# Learning a Kinase Surface, One Swap at a Time

The target is a bacterial thymidylate kinase, an enzyme that helps supply the building blocks of DNA. The binder is a small designed protein of 81 residues. Both are numbered sequentially.

Target sequence: MSALFITFEGIEGAGKTTLARWLSERLRQEGIPSWLTYEPWEPRLREVLLEQGDLQREEELLLFLADRAIHTRHIRHALAEGKTVVCDRYADSTLVYQGYARGLDIEWVRQLNHFATGGLQPIRTYLLDLPVEIGLQRQRERNRIGAEVIAFHERVREGFLTEAGREPQRYLVLDATQPLEELQRALWEDVRWLLGHSHPPQAAI

Starting design: MSEEELEELLNQPRYKLWKQIKEVRRKYEERRRKEGGERPLKLVKLMDDLLEEMKEIIKETAGPGLAKLIEEDDEEDRRRE

Predicted complex (target, then binder):
Amino acid sequence: MSALFITFEGIEGAGKTTLARWLSERLRQEGIPSWLTYEPWEPRLREVLLEQGDLQREEELLLFLADRAIHTRHIRHALAEGKTVVCDRYADSTLVYQGYARGLDIEWVRQLNHFATGGLQPIRTYLLDLPVEIGLQRQRERNRIGAEVIAFHERVREGFLTEAGREPQRYLVLDATQPLEELQRALWEDVRWLLGHSHPPQAAI
Amino acid sequence: MSEEELEELLNQPRYKLWKQIKEVRRKYEERRRKEGGERPLKLVKLMDDLLEEMKEIIKETAGPGLAKLIEEDDEEDRRRE
Repeated sequence: MSALFITFEGIEGAGKTTLARWLSERLRQEGIPSWLTYEPWEPRLREVLLEQGDLQREEELLLFLADRAIHTRHIRHALAEGKTVVCDRYADSTLVYQGYARGLDIEWVRQLNHFATGGLQPIRTYLLDLPVEIGLQRQRERNRIGAEVIAFHERVREGFLTEAGREPQRYLVLDATQPLEELQRALWEDVRWLLGHSHPPQAAI
Repeated sequence: MSEEELEELLNQPRYKLWKQIKEVRRKYEERRRKEGGERPLKLVKLMDDLLEEMKEIIKETAGPGLAKLIEEDDEEDRRRE
């Protein structure tokens, strides 16, 4: 049974962290070695990127890419040790947020992602799709969010759906408006299938 | 290194991407100098640390010629300081 590289993507409030943690615990219960991780990986970077609003778009992109390159070394090491990796946000987040939503050139960001990851791709990306307004309400910030912020998150959602359409074998789109138990069941059924039918993770060198 | 070998390295997409990254870094340094040296110091140090790690990853994944060229480019950039 080969180690899996699995990512979770989606807008804020979609439930990525909850499902990723649940999957990691379920894998542990099944005796499957795993590592639950997330991006931004570097602790200082998470603080700067999420809390300080003084970055130009290209500087923001550069920092995400550098963080990902470092994190990908650790991911490759875990996979080589036979650990399934469950990652909350990865390369698709940068393409969507910095490319589709902030307007950087998509093919440029795609090339830089490929460079940063060395071509490593997850065998499956679970996209938790959710209307933006529902996601913002789950984070209890709807009353603080203006129309421009909503429009930004709409571009993010559409960006993820566009990327899912480009790689329908790699993505599984989950309707995040469904009850949590239904999402967990659908998630586990697909992960169990992957565990029984998977090929070794594809690692581009 | 022959001129033909050098030309091939200079035209590699990986080398061109490296040059793009360095140009973003250079423009960032110009902006930092205009804003005054200490602000924002935490961000500047983090960016420098991450850029250095990214350079090492490029060198690890590149062939020996490109790794050497990247180091030579860095030495030349320091001299222009």

The site is mostly helical. Its greasy patch includes the target's Leu62, Ala66, Ile70 and Phe115, and around it sit charged residues: Arg44, Glu58, Glu59 and Arg73, with Asp54 in a nearby loop. The binder lays two helices across it. On helix 1, Leu17 meets Phe115, Val24 meets Leu62, and Arg31 pairs with Glu59. On helix 2, Leu46 covers Arg44 and Leu45, Asp49 pairs with Arg44, and Glu60 pairs with Arg73.

Every verdict on binding below comes from a computed estimate of the interface, and the structures are computed too; nothing here was measured. Each trial is compared with the best design so far, called the reference.

## Trial 1: L17F and L46A

Leu17, on helix 1, rests against the target's Phe115. Leu46, on helix 2, covers Glu42, Arg44, Leu45 and Val48. The swaps give the first a larger aromatic ring and cut the second down to a methyl group.

Binding strength for the double variant is predicted to be lower than the reference's, so the starting design stays. The model settles on no clear placement for either new side chain. A likely contributor is Ala46, which is too small to cover what Leu46 covered, though Phe17 may share the blame.

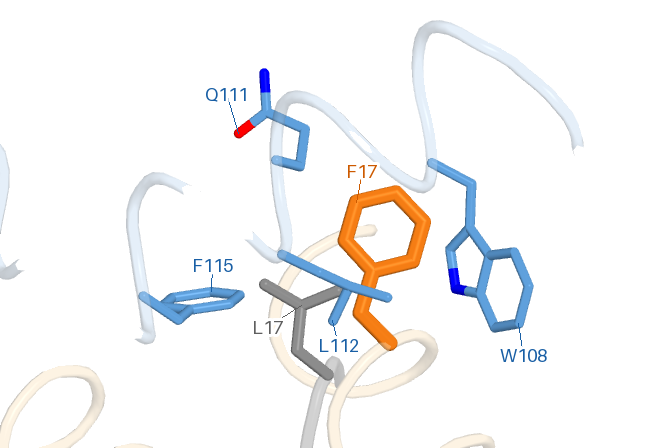
L17F, with the old side chain in gray, the new one in orange and the target's Trp108, Gln111, Leu112 and Phe115 in blue. Dashes in these pictures mark polar contacts in a single prediction; the description keeps to bonds found in a majority of the models.

## Trial 2: L9I and V24M

Leu9, near the start of helix 1, has no steady contact with the target. Val24, further along, packs against the target's Leu62. The swaps are a change of shape at 9 and a longer side chain at 24.

With both in place, binding to the target rises strongly, per model, and this variant becomes the reference. Ile9 still touches nothing steadily, while Met24 keeps Leu62 and adds Glu59. The extra length of methionine probably helps it cover more of the surface.

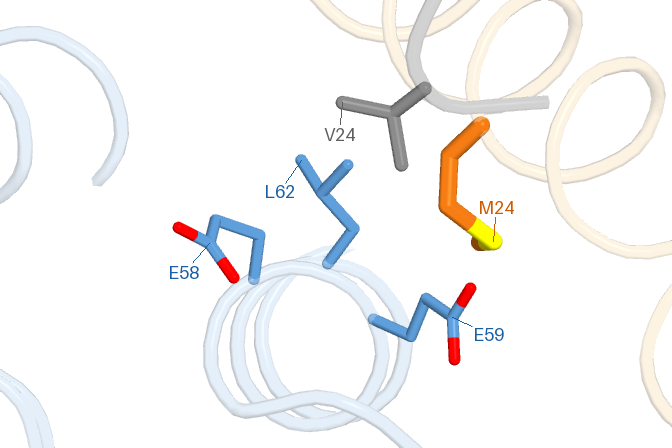
V24M beside the target's Glu58, Glu59 and Leu62.

## Trial 3: R25F and E72K

Arg25 is Met24's neighbor on helix 1, and Glu72 lies on helix 3. Neither has a steady contact with the target. One swap replaces a charge with an aromatic ring; the other reverses a charge.

The interaction between the target and this variant benefits greatly in the prediction, and the pair is carried forward. Phe25 now packs on the target's Leu62, a plausible match of greasy with greasy. Lys72 still touches nothing. The whole pose also shifts, bringing Arg14 onto Phe115 and Leu17 onto Gln111 and Leu112, so the gain can't be pinned on one residue.

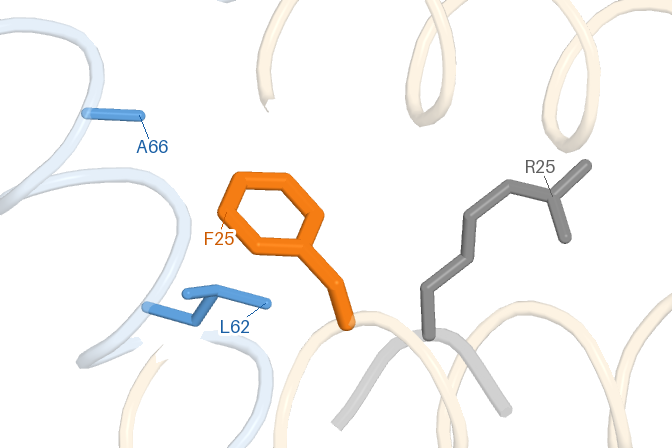
R25F beside the target's Leu62 and Ala66.

## Trial 4: L50V and I58S

Both positions are on helix 2. Leu50 packs on the target's Leu45, and Ile58 on its Phe115. Valine is a slightly smaller greasy residue; serine is small and polar.

Honestly, the double mutant looks like a large step backward in the prediction, and the reference stays. Neither new side chain gets a clear placement. Serine is a poor substitute for isoleucine against an aromatic ring, which may explain part of the fall, but the trial doesn't separate the two swaps.

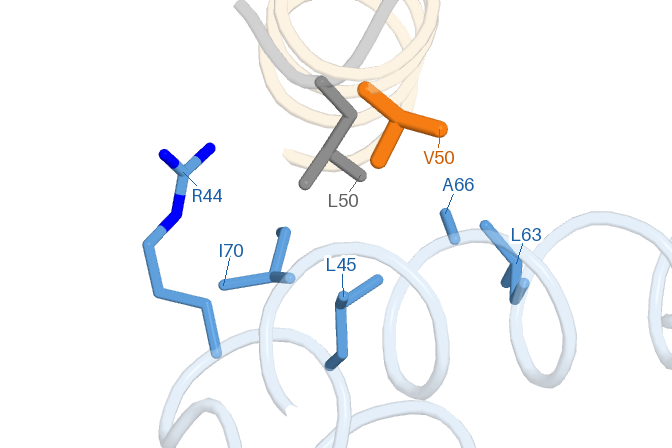
L50V beside the target's Arg44, Leu45, Leu63, Ala66 and Ile70.

## Trial 5: Y28Q and T61V

Tyr28, on helix 1, packs on the target's Leu55 and Glu59. Thr61, near the end of helix 2, only grazes Arg76. The swaps trade an aromatic ring for a polar amide, and a hydroxyl for a methyl group.

For this binder, Y28Q with T61V is predicted to hinder binding severely, so the reference is unchanged. The model places neither new residue with confidence, and the contacts don't show which swap matters.

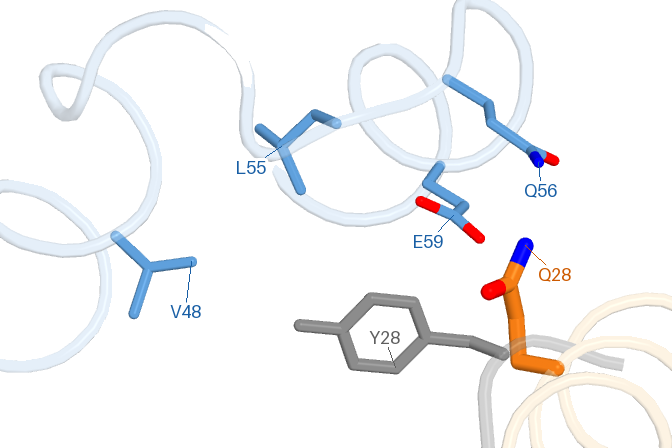
Y28Q, laid onto the earlier design's pose, near the target's Val48, Leu55, Gln56 and Glu59.

## Trial 6: R32V and I57L

Arg32, on helix 1, forms a salt bridge with the target's Asp54 and a hydrogen bond to that residue's backbone. Ile57, on helix 2, packs on Ala69, Ile70 and Arg73. Valine removes the charge at 32; leucine only reshapes the side chain at 57.

If R32V with I57L is tested, it should come out far behind the reference, the model predicts, and the reference holds. Val32 has no steady contact, and Leu57 swaps Ile70 and Arg73 for Ala116. Losing the positive charge opposite Asp54 is a likely cost, though Leu57 may add to it.

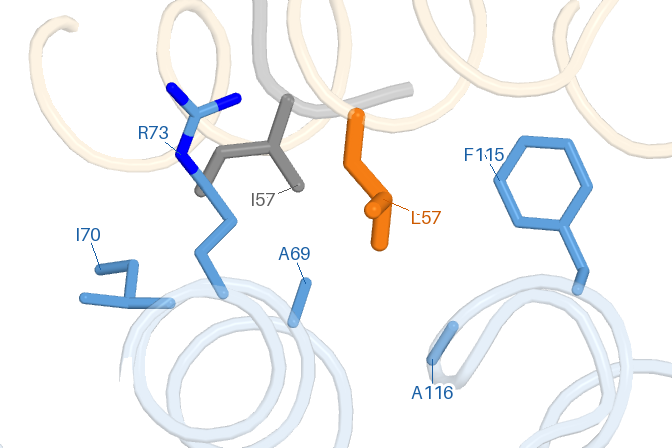
I57L beside the target's Ala69, Ile70, Arg73, Phe115 and Ala116.

## Trial 7: Y28K and L46G

Tyr28 still packs on the target's Leu55 and Glu59, and Leu46 now packs on Arg44. Lysine brings a positive charge to 28, while glycine leaves 46 with no side chain beyond hydrogen.

Binding strength for this variant is predicted to be far lower than the reference's, and it is set aside. Neither new residue settles into a clear position. Lys28 has the right charge for Glu59, so the likelier weakness is Gly46, which has nothing with which to cover Arg44.

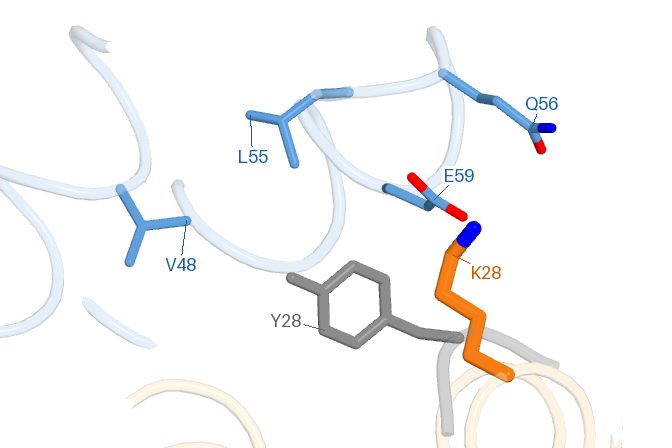
Y28K, laid onto the earlier design's pose, near the target's Val48, Leu55, Gln56 and Glu59.

## Trial 8: M24W and L43A

Met24 now packs on the target's Glu58, Leu61, Leu62 and Trp108. Leu43, early in helix 2, makes slight contact with Val48. The swaps put a bulky aromatic at 24 and a tiny side chain at 43.

With both made, binding to the target drops sharply, per model, and the reference stands. Neither new side chain is placed with confidence. Tryptophan may be too bulky for a spot that methionine fills well, but Ala43 could also contribute.

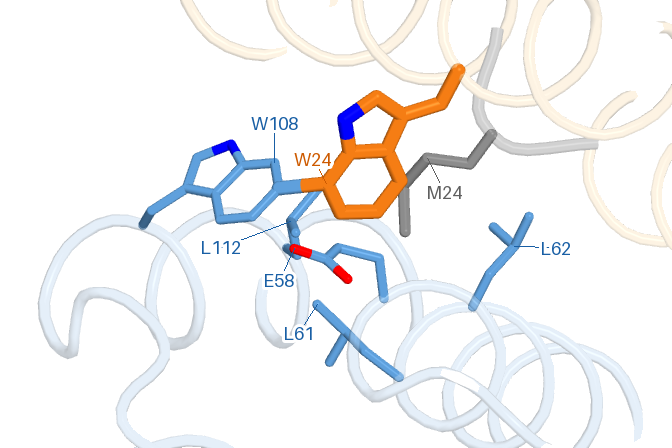
M24W beside the target's Glu58, Leu61, Leu62, Trp108 and Leu112.

## Trial 9: Y28Q, L50V and A62Y

Two earlier swaps return with new company. Tyr28 packs on the target's Leu55 and Glu59, and Leu50 on Leu45. Ala62, at the end of helix 2, has no steady contact, and tyrosine gives it a large aromatic side chain with a hydroxyl.

The interaction between the target and this triple variant benefits, the model predicts, and all three swaps are carried forward. Gln28 keeps Glu59 but loses Leu55. Val50 touches Leu45, Ala66 and Ile70. Tyr62 packs on Phe115 and Gly118 and hydrogen-bonds to the backbone of His114 and Phe115. That new anchor may well help, but no variant here isolates it.

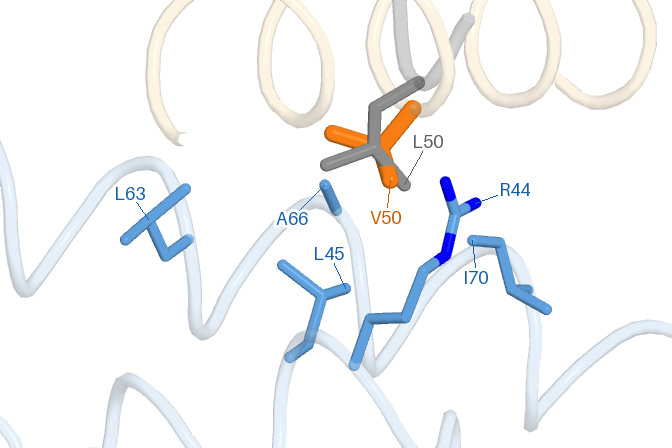
L50V beside the target's Arg44, Leu45, Leu63, Ala66 and Ile70.

## Trial 10: L46A and M54I

Leu46 packs on the target's Arg44 and Leu45. Met54, in the middle of helix 2, packs on Leu65, Ala66 and Ala69. Alanine shortens the first; isoleucine gives the second a shorter, branched shape.

Honestly, in the prediction this mutant looks like a big step backward, and the reference remains. Neither replacement has a clear placement. As before, Ala46 is probably too small to cover its patch, though Ile54's share is unknown.

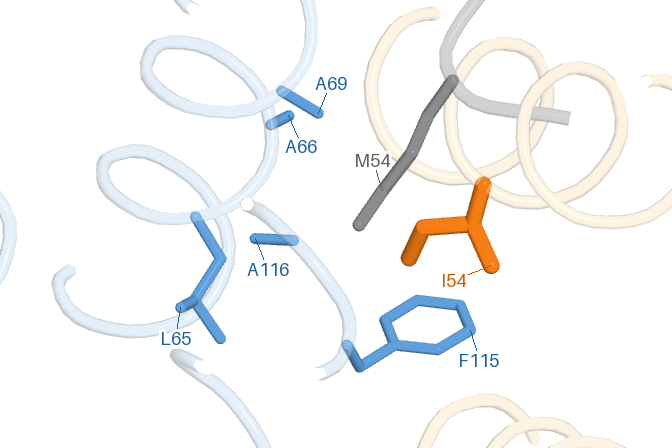
M54I beside the target's Leu65, Ala66, Ala69, Phe115 and Ala116.

## Trial 11: M47Y and M54V

Met47, on helix 2, lightly touches the target's Glu59 and Leu63, while Met54 packs on Leu65, Ala66 and Ala69. The swaps bring an aromatic ring with a hydroxyl to 47 and a shorter greasy side chain to 54.

For this binder, M47Y with M54V is predicted to be binding-neutral, and the reference is kept. Tyr47 packs on Glu59 and Leu63 and hydrogen-bonds to Glu59. Val54 loses Leu65, and Glu53 loses its salt bridge with Arg73. Gains and losses may simply cancel.

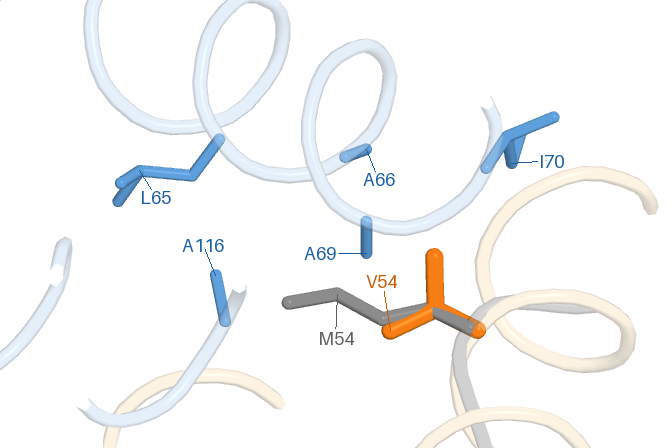
M54V beside the target's Leu65, Ala66, Ala69, Ile70 and Ala116.

## Trial 12: V50I, I58L and Y62A

Val50 packs on the target's Leu45, Ala66 and Ile70, and Ile58 on Phe115. Tyr62 packs on Phe115 and Gly118 and bonds to the backbone of His114 and Phe115. Two swaps are mild greasy exchanges; the third removes the tyrosine's ring and hydroxyl.

If this triple variant is tested, it should come out far behind the reference, by the model's reckoning, so nothing is carried forward. Ile50 and Leu58 keep their predecessors' contacts, but Ala62 has none. Losing Tyr62's packing and hydrogen bonds is the likeliest reason.

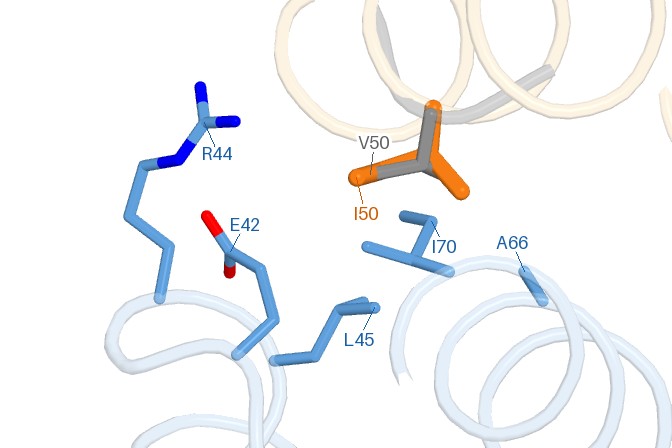
V50I beside the target's Glu42, Arg44, Leu45, Ala66 and Ile70.

## Trial 13: V50M and T61S

Val50 holds the target's Leu45, Ala66 and Ile70, and Thr61 just brushes Gly118. Methionine is longer and more flexible than valine; serine is threonine without its methyl group.

Binding strength for this pair is predicted to be far lower than the reference's, which stays in place. Met50 loses Ile70, and Ser61 has no steady contact. Those changes look small for so large a fall, and the contacts don't fully explain it.

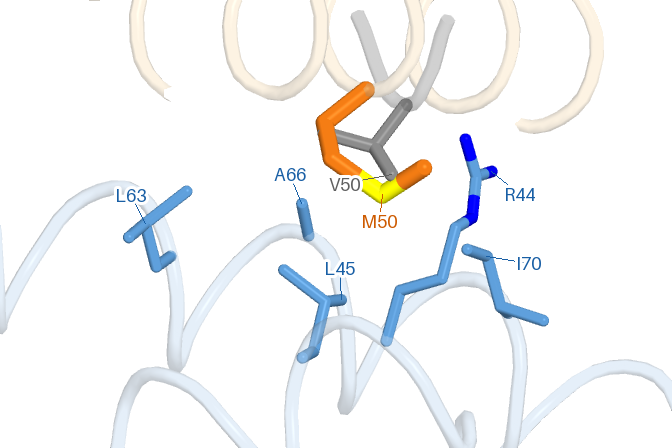
V50M beside the target's Arg44, Leu45, Leu63, Ala66 and Ile70.

## Trial 14: E60Y and Y62N

Glu60 forms a salt bridge with the target's Arg73, and Tyr62 anchors the end of helix 2 at His114, Phe115 and Gly118. One swap gives up a negative charge for an aromatic ring; the other gives up a ring for a small amide.

With both made, binding to the target falls steeply, per model, and the reference is retained. Neither new side chain is placed clearly. The pair removes both a charge that suits Arg73 and a ring that suits Phe115, and either loss could matter.

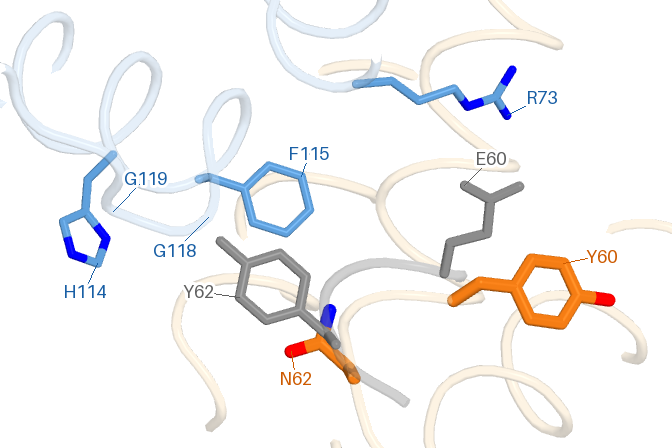
Y62N and E60Y, laid onto the earlier design's pose, near the target's Arg73, His114, Phe115, Gly118 and Gly119.

## Trial 15: L17V, M47Q and V50L

Leu17 packs on the target's Phe115, Met47 lightly touches Glu59 and Leu63, and Val50 packs on Leu45, Ala66 and Ile70. The swaps shorten 17, make 47 polar and return 50 to leucine.

The interaction between the target and this variant suffers badly in the prediction, and the reference survives. Val17 still meets Phe115, and Gln47 hydrogen-bonds to Glu59, but Leu50 loses Ile70 and Leu46 loses Leu45. Poorer greasy cover may contribute; no single swap can be blamed.

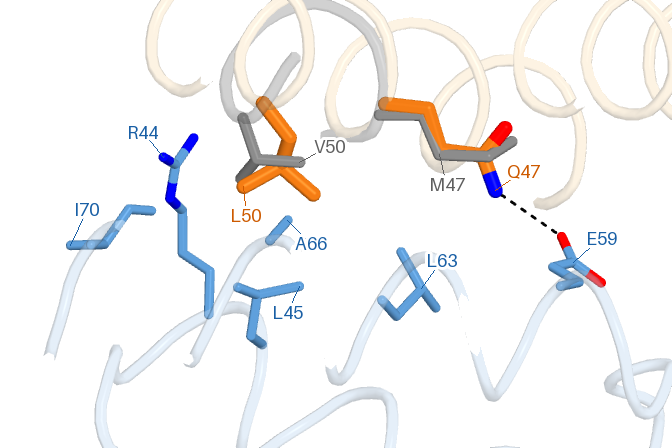
V50L and M47Q beside the target's Arg44, Leu45, Glu59, Leu63, Ala66 and Ile70.

## Trial 16: R14L and Q28Y

Arg14, early in helix 1, packs on the target's Phe115, and Gln28 packs on Glu59. Leucine removes the charge at 14, and tyrosine returns to 28.

Honestly, this mutant looks like a major step backward in the model's estimate, and the reference stays. Tyr28 does recover Leu55 alongside Glu59, while Leu14 moves to Ala116. But the pose shifts, and Gln20 loses its hydrogen bond to Trp108. That rearrangement may outweigh the contact regained at 28.

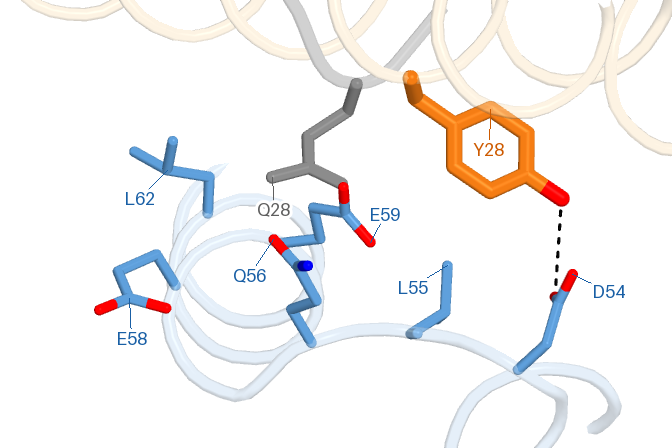
Q28Y beside the target's Asp54, Leu55, Gln56, Glu58, Glu59 and Leu62.

## Trial 17: R32M, R39N and I57H

Arg32 forms salt bridges with the target's Asp54 and Glu59 and hydrogen-bonds to the backbone of Asp54. Arg39 barely reaches Gln52, and Ile57 packs on Ala69, Ile70 and Arg73. The swaps remove two positive charges and put a polar ring at 57.

For this binder, the triple swap is predicted to hinder binding, and the reference is unchanged. Met32 packs on Glu59 but can't form a salt bridge, Asn39 has no steady contact, and His57 loses Ile70. The missing charge at 32 is a likely cost, shared with the other swaps to an unknown degree.

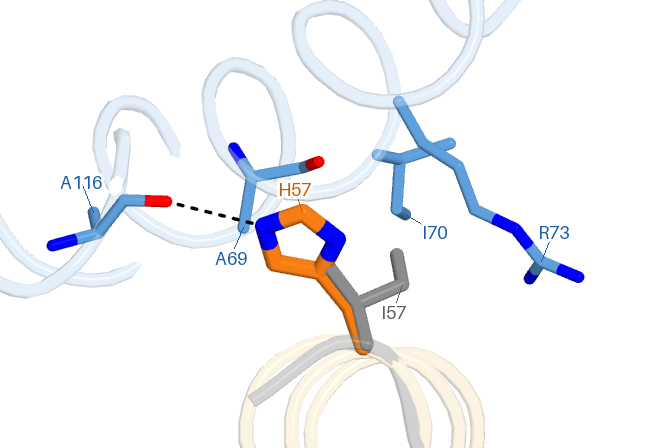
I57H beside the target's Ala69, Ile70, Arg73 and Ala116.

## The best design

The best design is the variant from trial 9. It differs from the start by L9I, V24M, R25F, Y28Q, L50V, A62Y and E72K, and is predicted to bind far better.

Final design: MSEEELEEILNQPRYKLWKQIKEMFRKQEERRRKEGGERPLKLVKLMDDVLEEMKEIIKETYGPGLAKLIEKDDEEDRRRE

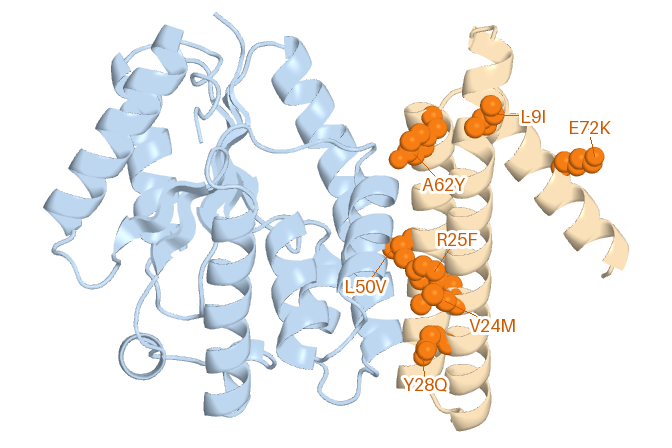
The whole final complex, with the target in pale blue, the binder in pale orange and the side chains that differ from the start as orange spheres.

## What this target wants from a binder

The predictions favor a greasy face on helix 1. Leu17 and Ile21 meet the target's Phe115, while Met24 and Phe25 cover Leu62. Both changes tried at 17, to phenylalanine and to valine, sat in losing variants. At 24, the longer methionine came with a large gain and tryptophan with a large loss.

On helix 2, position 46 seems to need a sizable greasy side chain: alanine twice and glycine once all came with losses, though always beside another swap. Valine is the choice at 50 in the best design, but the evidence is mixed, since leucine served earlier references. Position 54 appears to tolerate valine, and 57 and 58 look best left as isoleucine.

Charge should answer charge. Arg31 and Arg32 face the target's Asp54 and Glu59, Asp49 faces Arg44, and Glu53 and Glu60 face Arg73. Both neutral replacements at 32 lost the salt bridge and came with poorer predictions.

At 62, the predictions favor an aromatic side chain that can also hydrogen-bond. Tyrosine arrived with a gain, and both variants that removed it fell far behind. Position 28 depends on its surroundings: glutamine appears in both a losing and a winning combination.

What to avoid, then, is trimming the greasy core, neutralizing the paired charges, or forcing bulk in beside Leu62. Because most swaps came in groups, these are leanings to test one at a time, not settled rules.